Researcher: The target is a TF-B3 domain-containing protein from the Malvaceae, possibly just one domain of it, and the binder is a nanobody of 116 residues, numbered sequentially along its chain.

Target: MENSGARNKKIKAEHDDINDPWCIKKKLCQSDISGGLSRLLLGSDCVESHILPFWNDDQIAKIKEGLPVTVLDCNTMTEHEMVFKKWNNGANVLMKNWVNDFVKRRELKLGDEIGLFWDNHCSIFKFAVLDQAAS

Starting nanobody: QVQLQESGGGLVQPGGSLRLSCAASGDISNIVDSGWYRQSPGKQRELVATILGNGFVLHVYSVKGRFTISRENAKNAWYLQMNSLKPEDTGVYYCHAHRRGRRASWGQGTQVTVSS

Co-folded model of the target and the binder:
Amino acid sequence: MENSGARNKKIKAEHDDINDPWCIKKKLCQSDISGGLSRLLLGSDCVESHILPFWNDDQIAKIKEGLPVTVLDCNTMTEHEMVFKKWNNGANVLMKNWVNDFVKRRELKLGDEIGLFWDNHCSIFKFAVLDQAAS
Amino acid sequence: QVQLQESGGGLVQPGGSLRLSCAASGDISNIVDSGWYRQSPGKQRELVATILGNGFVLHVYSVKGRFTISRENAKNAWYLQMNSLKPEDTGVYYCHAHRRGRRASWGQGTQVTVSS
Repeated sequence: MENSGARNKKIKAEHDDINDPWCIKKKLCQSDISGGLSRLLLGSDCVESHILPFWNDDQIAKIKEGLPVTVLDCNTMTEHEMVFKKWNNGANVLMKNWVNDFVKRRELKLGDEIGLFWDNHCSIFKFAVLDQAAS
Repeated sequence: QVQLQESGGGLVQPGGSLRLSCAASGDISNIVDSGWYRQSPGKQRELVATILGNGFVLHVYSVKGRFTISRENAKNAWYLQMNSLKPEDTGVYYCHAHRRGRRASWGQGTQVTVSS
């Protein structure tokens, strides 16, 4: 039996907190779960408004080829090295190790809702599972 | 480099309360996240509650409305107020600190036992 604690635990942000940091809230779709792509697609509005303004010129210069970033999983307090990349079609993604370090490790399923934001205090991305899909 | 010391655990009846304290010393600059994890018998360590660097609180759903985390920066301490305790809350509670670019720091743990 797989580790049910990692799959079945919900991380719950307090709903009445007006300082909700999760600018990206996403119900995972099939392409996020698929091992072939190994990427998490990020919303352009959040990236443009709440991520890129905090990055220096060296970081911005690297996003086309891939900027190394750290992502903290808030439930497990583990750090994971990934790459932020802006693809030629304009899509913003977190990639490298997405499937192994998140989908497989956390047993993420289609329809799970995750949160992600850039924490400028720590200069890292922070990740949490906000709600697990029904079933 | 960071030393964490828990206190406040003990034996309590169902419905009772406990307040856990964590005191941090050493290289405490840039502590970003401050939190509590627990390990129940036969299970893996799990998040209870954490305060993120921006002040936002994450908690496991099972403690919603019963546990409150707080931080006292002047004392480099944070606390877990545990109310309406249930037998499933039994376990070893660890305080935890995360600093950017550093390994996680953990306390030694304090036993909380909820039984009639």

What is the site like?

Modeller: It takes in target strands carrying Leu72, Met77, Glu79, Phe117, Ile124 and Lys126, and loops carrying Asn19, Pro21, Trp22, Cys74 and Cys122. All the structures and effects here are computed, with designs judged on their predicted interface and nothing confirmed by experiment.

Researcher: The first round makes the substitutions N54S/V57T in the binder's CDR2. How does it fare?

Modeller: The pair is predicted to be harmless, with no real gain either, so the starting design stays. It shortens one polar side chain and gives another position a hydroxyl. Neither design can be placed reliably on the target, so there are no contacts to interpret.

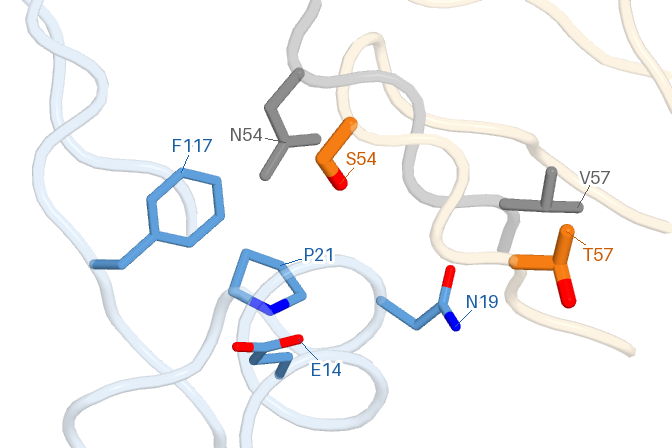
V57T and N54S near target Glu14, Asn19, Pro21 and Phe117, with old side chains gray, new ones orange and target residues blue. The close-ups each come from a single predicted structure, whose polar contacts are dashed; the discussion ignores those that don't recur across predictions.

Researcher: What about L58E in CDR2 with R100D in CDR3?

Modeller: That design ranks lower and is dropped. Both substitutions add negative charge, but with the binding position still uncertain, neither can be singled out.

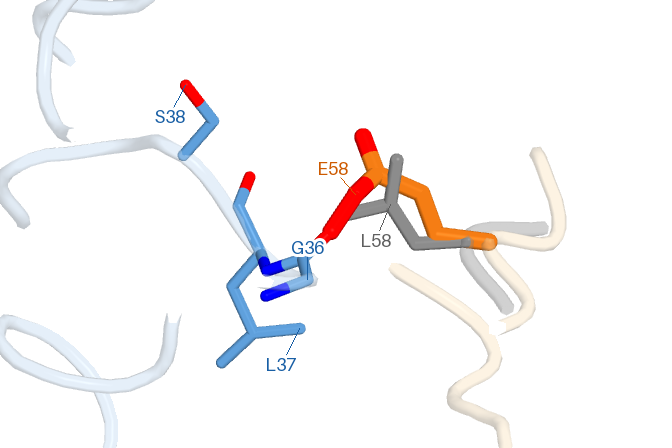
L58E with target Gly36, Leu37 and Ser38, the old binder laid onto the new pose.

Researcher: And H96Y in CDR3?

Modeller: It is predicted to be harmful, so the binder keeps His96. Tyrosine is the larger ring, but the placement is too unsure to say whether size is the cause.

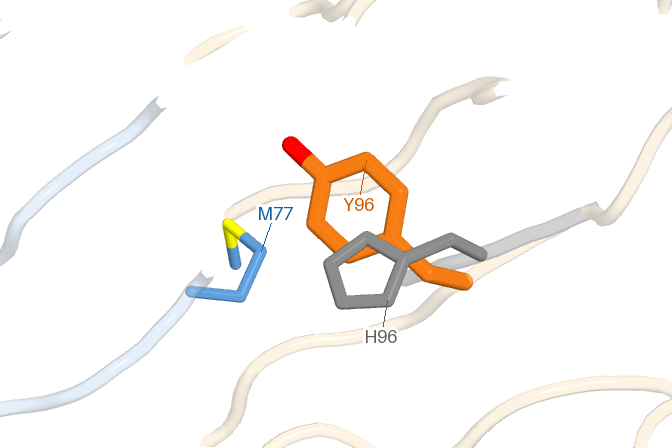
H96Y beside target Met77.

Researcher: How does L58Y/R100G do?

Modeller: It is inferior by the score and is set aside. CDR2 gains an aromatic ring while CDR3 loses a long, positive side chain, and again no dependable structure explains the result.

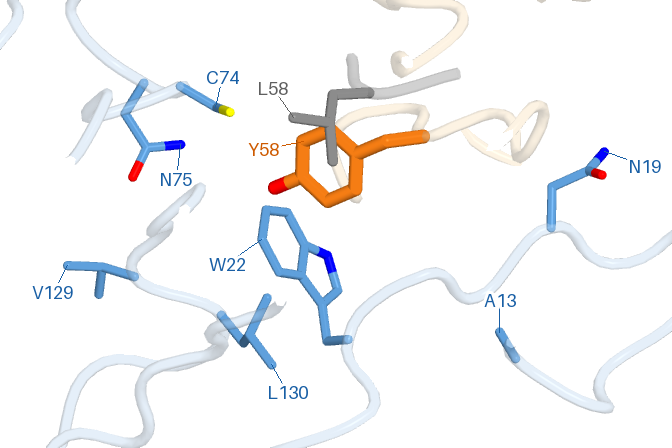
L58Y with target residues including Asn19, Trp22, Cys74 and Leu130.

Researcher: What happens with N54L/F56P in CDR2?

Modeller: The ranking hardly moves, and the starting design remains. Leucine removes a polar group and proline constrains the backbone, but the binder still finds no settled position.

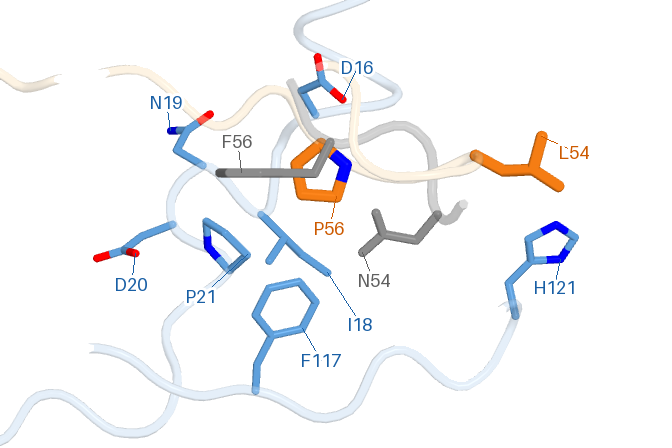
F56P and N54L with target residues including Asn19, Pro21, Phe117 and His121.

Researcher: And R100W by itself?

Modeller: It is predicted to diminish binding and is discarded. Every design lacking the binder's Arg100 has now fallen behind, and this one isolates the position. That suggests arginine's charge or flexibility matters, though no trustworthy contacts show how.

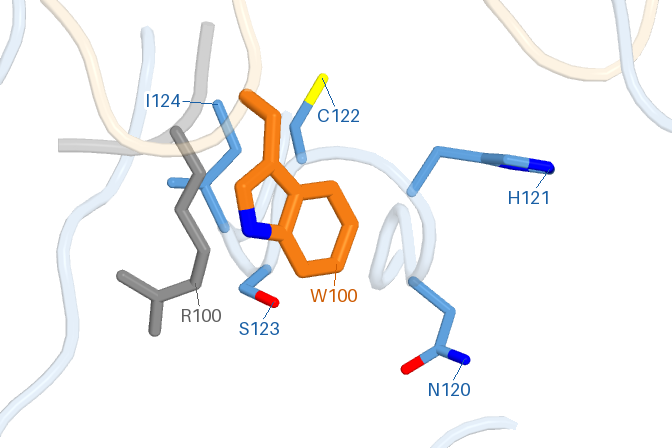
R100W beside the target stretch from Asn120 to Ile124.

Researcher: What does L58A do alone?

Modeller: This variant is predicted to bind more weakly, so the binder keeps Leu58. Alanine removes most of the hydrophobic side chain, but the unresolved placement leaves the reason open.

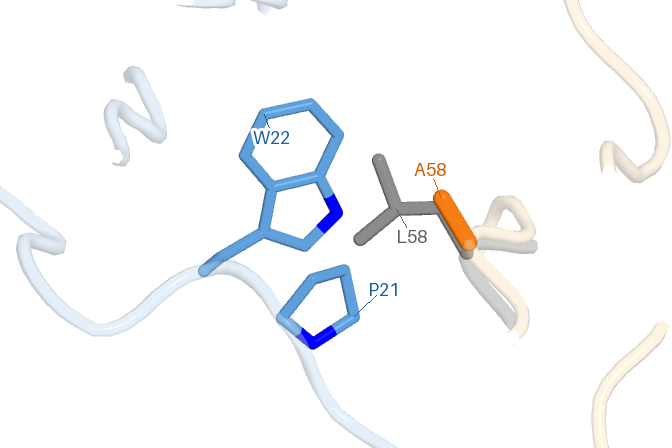
L58A with target Pro21 and Trp22, the old binder laid onto the new pose.

Researcher: What about V32N in CDR1?

Modeller: It is predicted to be helpful and becomes the best design so far. The nanobody now takes a credible position on the target, with its Asn32 resting against the target's Cys122. A small polar amide may suit that loop better than a branched hydrocarbon, although the contact alone does not explain the gain.

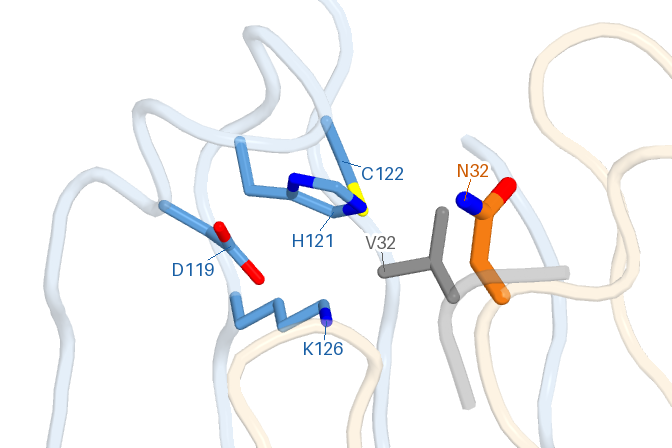
V32N with target Asp119, His121, Cys122 and Lys126.

Researcher: With Asn32 in place, how does N54S/F56L compare?

Modeller: It ranks about level and is not carried forward. The binder's Asn54 only grazes the target's Phe117 and Asp119, and serine just brushes His121 instead. The binder's Phe56 lies against the target's Asn19 and Pro21, whereas leucine makes light contact with Ile18 and Pro21. These contacts seem to contribute little in this arrangement.

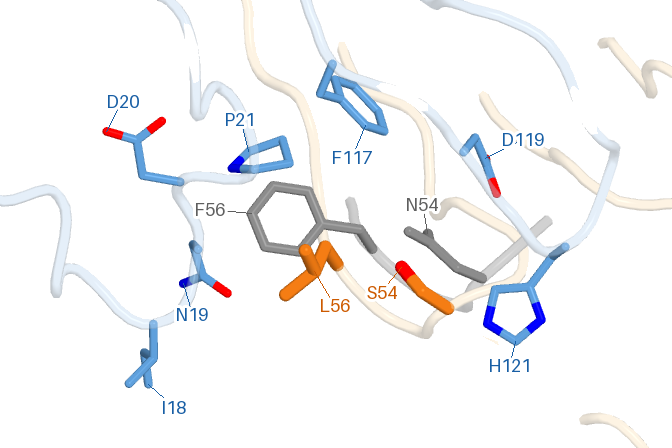
F56L and N54S with target residues including Ile18, Asn19, Pro21, Phe117 and His121.

Researcher: And H98Y/A104G in CDR3?

Modeller: The pair is superior by the score, and both are kept. The binder's His98 sits against the target's Leu72, Met77 and Glu79, with a hydrogen bond to Glu79. Tyrosine keeps that bond, still covers Leu72 and Met77, and reaches Ile124. The binder's Ala104 touches Met77, while glycine has no lasting contact.

The nanobody also shifts. Its Arg100 gains a salt bridge to the target's Glu79 and loses a hydrogen bond to the Ser123 backbone, and its Gly101 loses a backbone hydrogen bond to Glu79. Tyrosine plausibly suits a hydrophobic patch bordered by an acid, but the two substitutions cannot be separated.

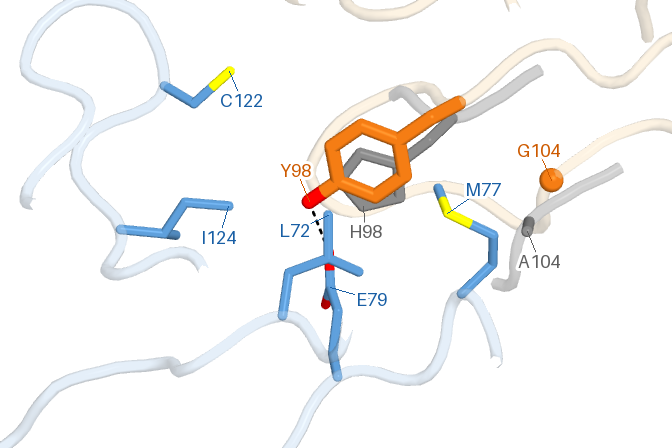
H98Y and A104G with target Leu72, Met77, Glu79, Cys122 and Ile124.

Researcher: What comes of L52F/F56Y in CDR2?

Modeller: It is predicted to boost binding by a large margin, making it the best design so far. The binder's Leu52 contacts only the target's Phe117, while phenylalanine also spans Pro21, Trp22 and Cys74. At binder position 56, tyrosine retains the target's Asn19 and Pro21, adds Asp20 and Trp22, and hydrogen-bonds to Trp22.

As the nanobody moves, its framework Leu47 forms a backbone hydrogen bond with the target's Asn75, and its Asn54 hydrogen-bonds with Asn19. Binder Leu58 leaves target Pro21, binder Tyr98 leaves target Ile124, and the Arg100 salt bridge opens. Broader coverage of the target's ring-rich hydrophobic surface probably outweighs those losses, though the credit belongs to the pair.

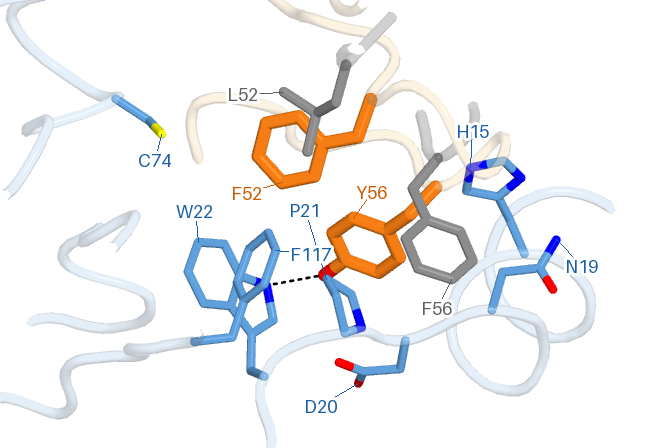
F56Y and L52F with target residues including Asn19, Pro21, Trp22, Cys74 and Phe117.

Researcher: How about F52L/N54S/Y56L in CDR2, together with R102L in CDR3?

Modeller: That combination ranks lower, and none of it is kept. Leucine at binder position 52 retains only the target's Phe117, and leucine at 56 only Pro21. The binder's Ser54 skims the target's His121 in place of the bonds to Asn19. The binder's Arg102 hydrogen-bonds to the target's Thr70 and touches Ile124, and leucine does neither.

The nanobody repositions, gaining some contacts through its Leu58 and Arg100 but losing others, including its backbone bond to the target's Asn75. Reduced aromatic coverage is a likely cause, but any of these substitutions could contribute.

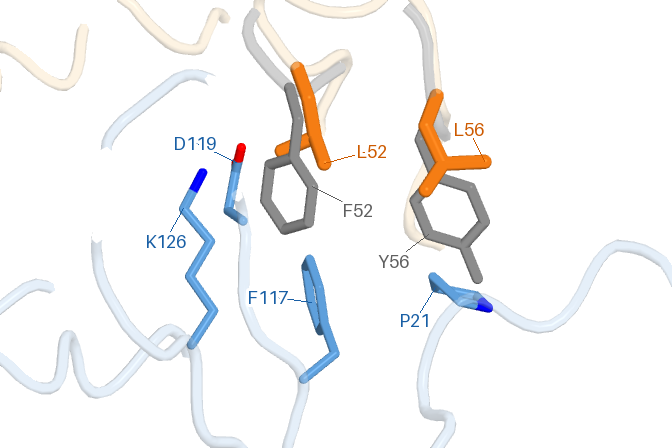
Y56L and F52L with target Pro21, Phe117, Asp119 and Lys126, the old binder laid onto the new pose.

Researcher: And S34V in CDR1 with N54S/Y56F/L58S in CDR2?

Modeller: This design is predicted to bind more tightly, and all four carry forward. Binder position 34 has no persistent target contact before or after. The binder's Ser54 gives up the bonds to the target's Asn19, and its Phe56 keeps Asn19 and Pro21 but loses Asp20 and Trp22. Where the binder's Leu58 lies against the target's Trp22 and Ala128, serine nestles against Pro21 and Trp22 and hydrogen-bonds to Trp22.

In the shifted complex, binder Phe52 reaches target Lys126, binder Tyr98 trades target Cys122 for Ile124, and binder Arg100 leaves target His121 and bonds to the Cys122 backbone. The backbone bond to target Asn75 goes. Ser58 may take over the hydrogen-bonding role of Tyr56, something alanine could not do, but no variant isolates it.

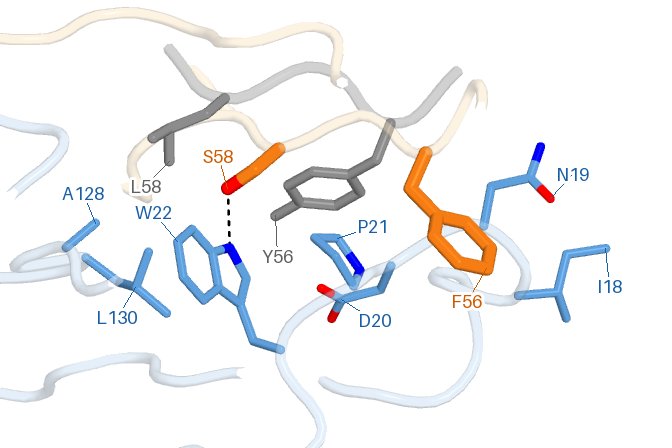
Y56F and L58S with target residues including Asn19, Pro21, Trp22 and Ala128.

Researcher: What does N32L do in CDR1?

Modeller: It is predicted to be harmful, so the binder keeps Asn32. Leucine meets the target's Cys122 just as asparagine does, so the contacts do not account for the drop. Since valine also trails asparagine, this position may prefer a compact polar group to a hydrophobic one.

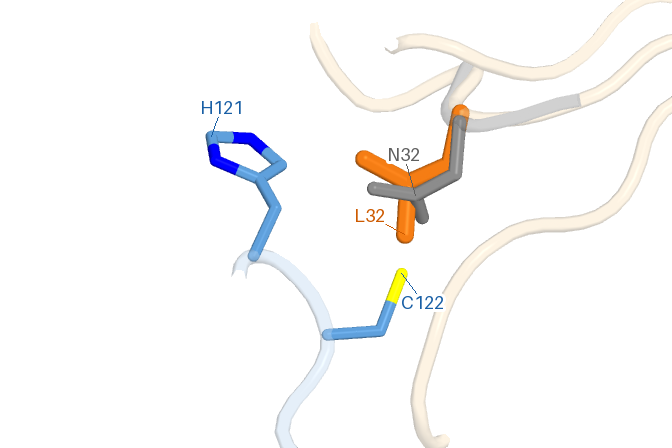
N32L beside target His121 and Cys122.

Researcher: And N32R in CDR1 with F52T in CDR2?

Modeller: The pair is far inferior by the score and is rejected. The nanobody can no longer be placed with any certainty. Threonine lacks the ring that covers the target's Pro21, Trp22, Cys74, Phe117 and Lys126, and arginine puts a long positive side chain where asparagine meets Cys122. Either or both could be responsible.

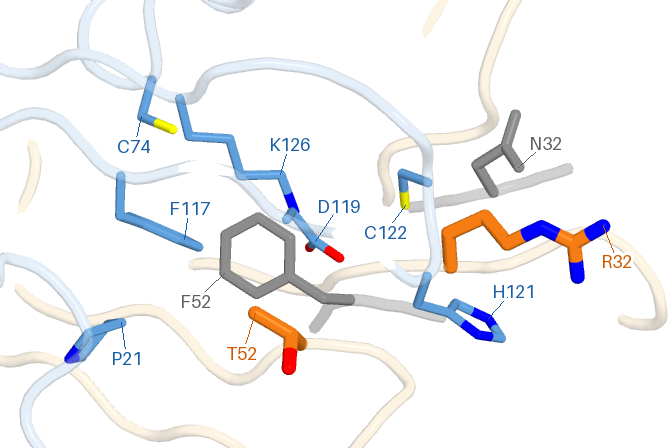
F52T and N32R with target residues including Pro21, Cys74, Phe117, Cys122 and Lys126.

Researcher: Which design is best overall?

Modeller: The one from round 13, which carries V32N/S34V/L52F/N54S/L58S/H98Y/A104G, with position 56 back at its original phenylalanine. It ranks far higher than the starting design, and its interface is predicted with confidence.

Final nanobody: QVQLQESGGGLVQPGGSLRLSCAASGDISNINDVGWYRQSPGKQRELVATIFGSGFVSHVYSVKGRFTISRENAKNAWYLQMNSLKPEDTGVYYCHAYRRGRRGSWGQGTQVTVSS

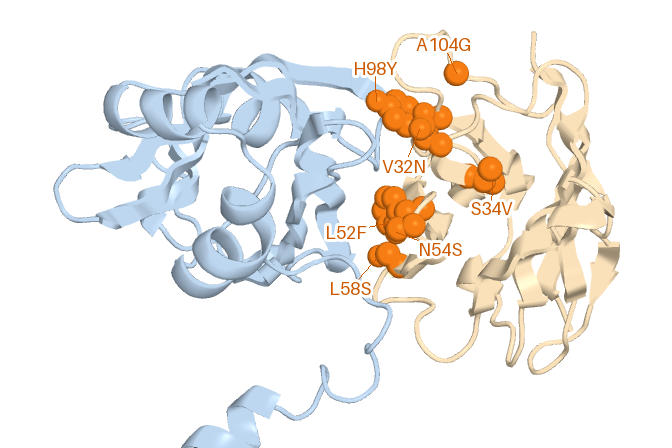
The whole final complex, with the target pale blue, the binder pale orange and side chains that differ from the start as orange spheres.

Researcher: So what does this target want from a binder?

Modeller: The predictions favor aromatic rings on two hydrophobic patches, with polar partners at their edges. On one, the binder's Phe52 covers the target's Pro21, Trp22, Cys74 and Phe117. Beside it, binder Phe56 lies on target Asn19 and Pro21, Val57 makes a backbone bond with Asn19, and Ser58 hydrogen-bonds to Trp22. On the other, the binder's Tyr98 covers the target's Leu72, Met77 and Ile124, with His96 also against Met77. Tyr98 and a positive Arg100 both engage the target's Glu79. Binder position 32, against target Cys122, does best as a small polar asparagine.

Unchanged binder residues contribute too: Asp33 forms a salt bridge with target Lys126, and in the framework, Tyr37 and Leu47 meet target Asn75 while Tyr61 hydrogen-bonds to Glu113 and the Leu130 backbone. Like charges remain close between binder Asp33 and target Asp119, and between binder Lys64 and target Lys25, with unknown effect.

The predictions argue against a hydrophobic side chain at binder position 32 and against losing the ring at 52, though that loss only appears alongside other changes. With less structural support, they also disfavor replacing Arg100 or putting tyrosine at 96.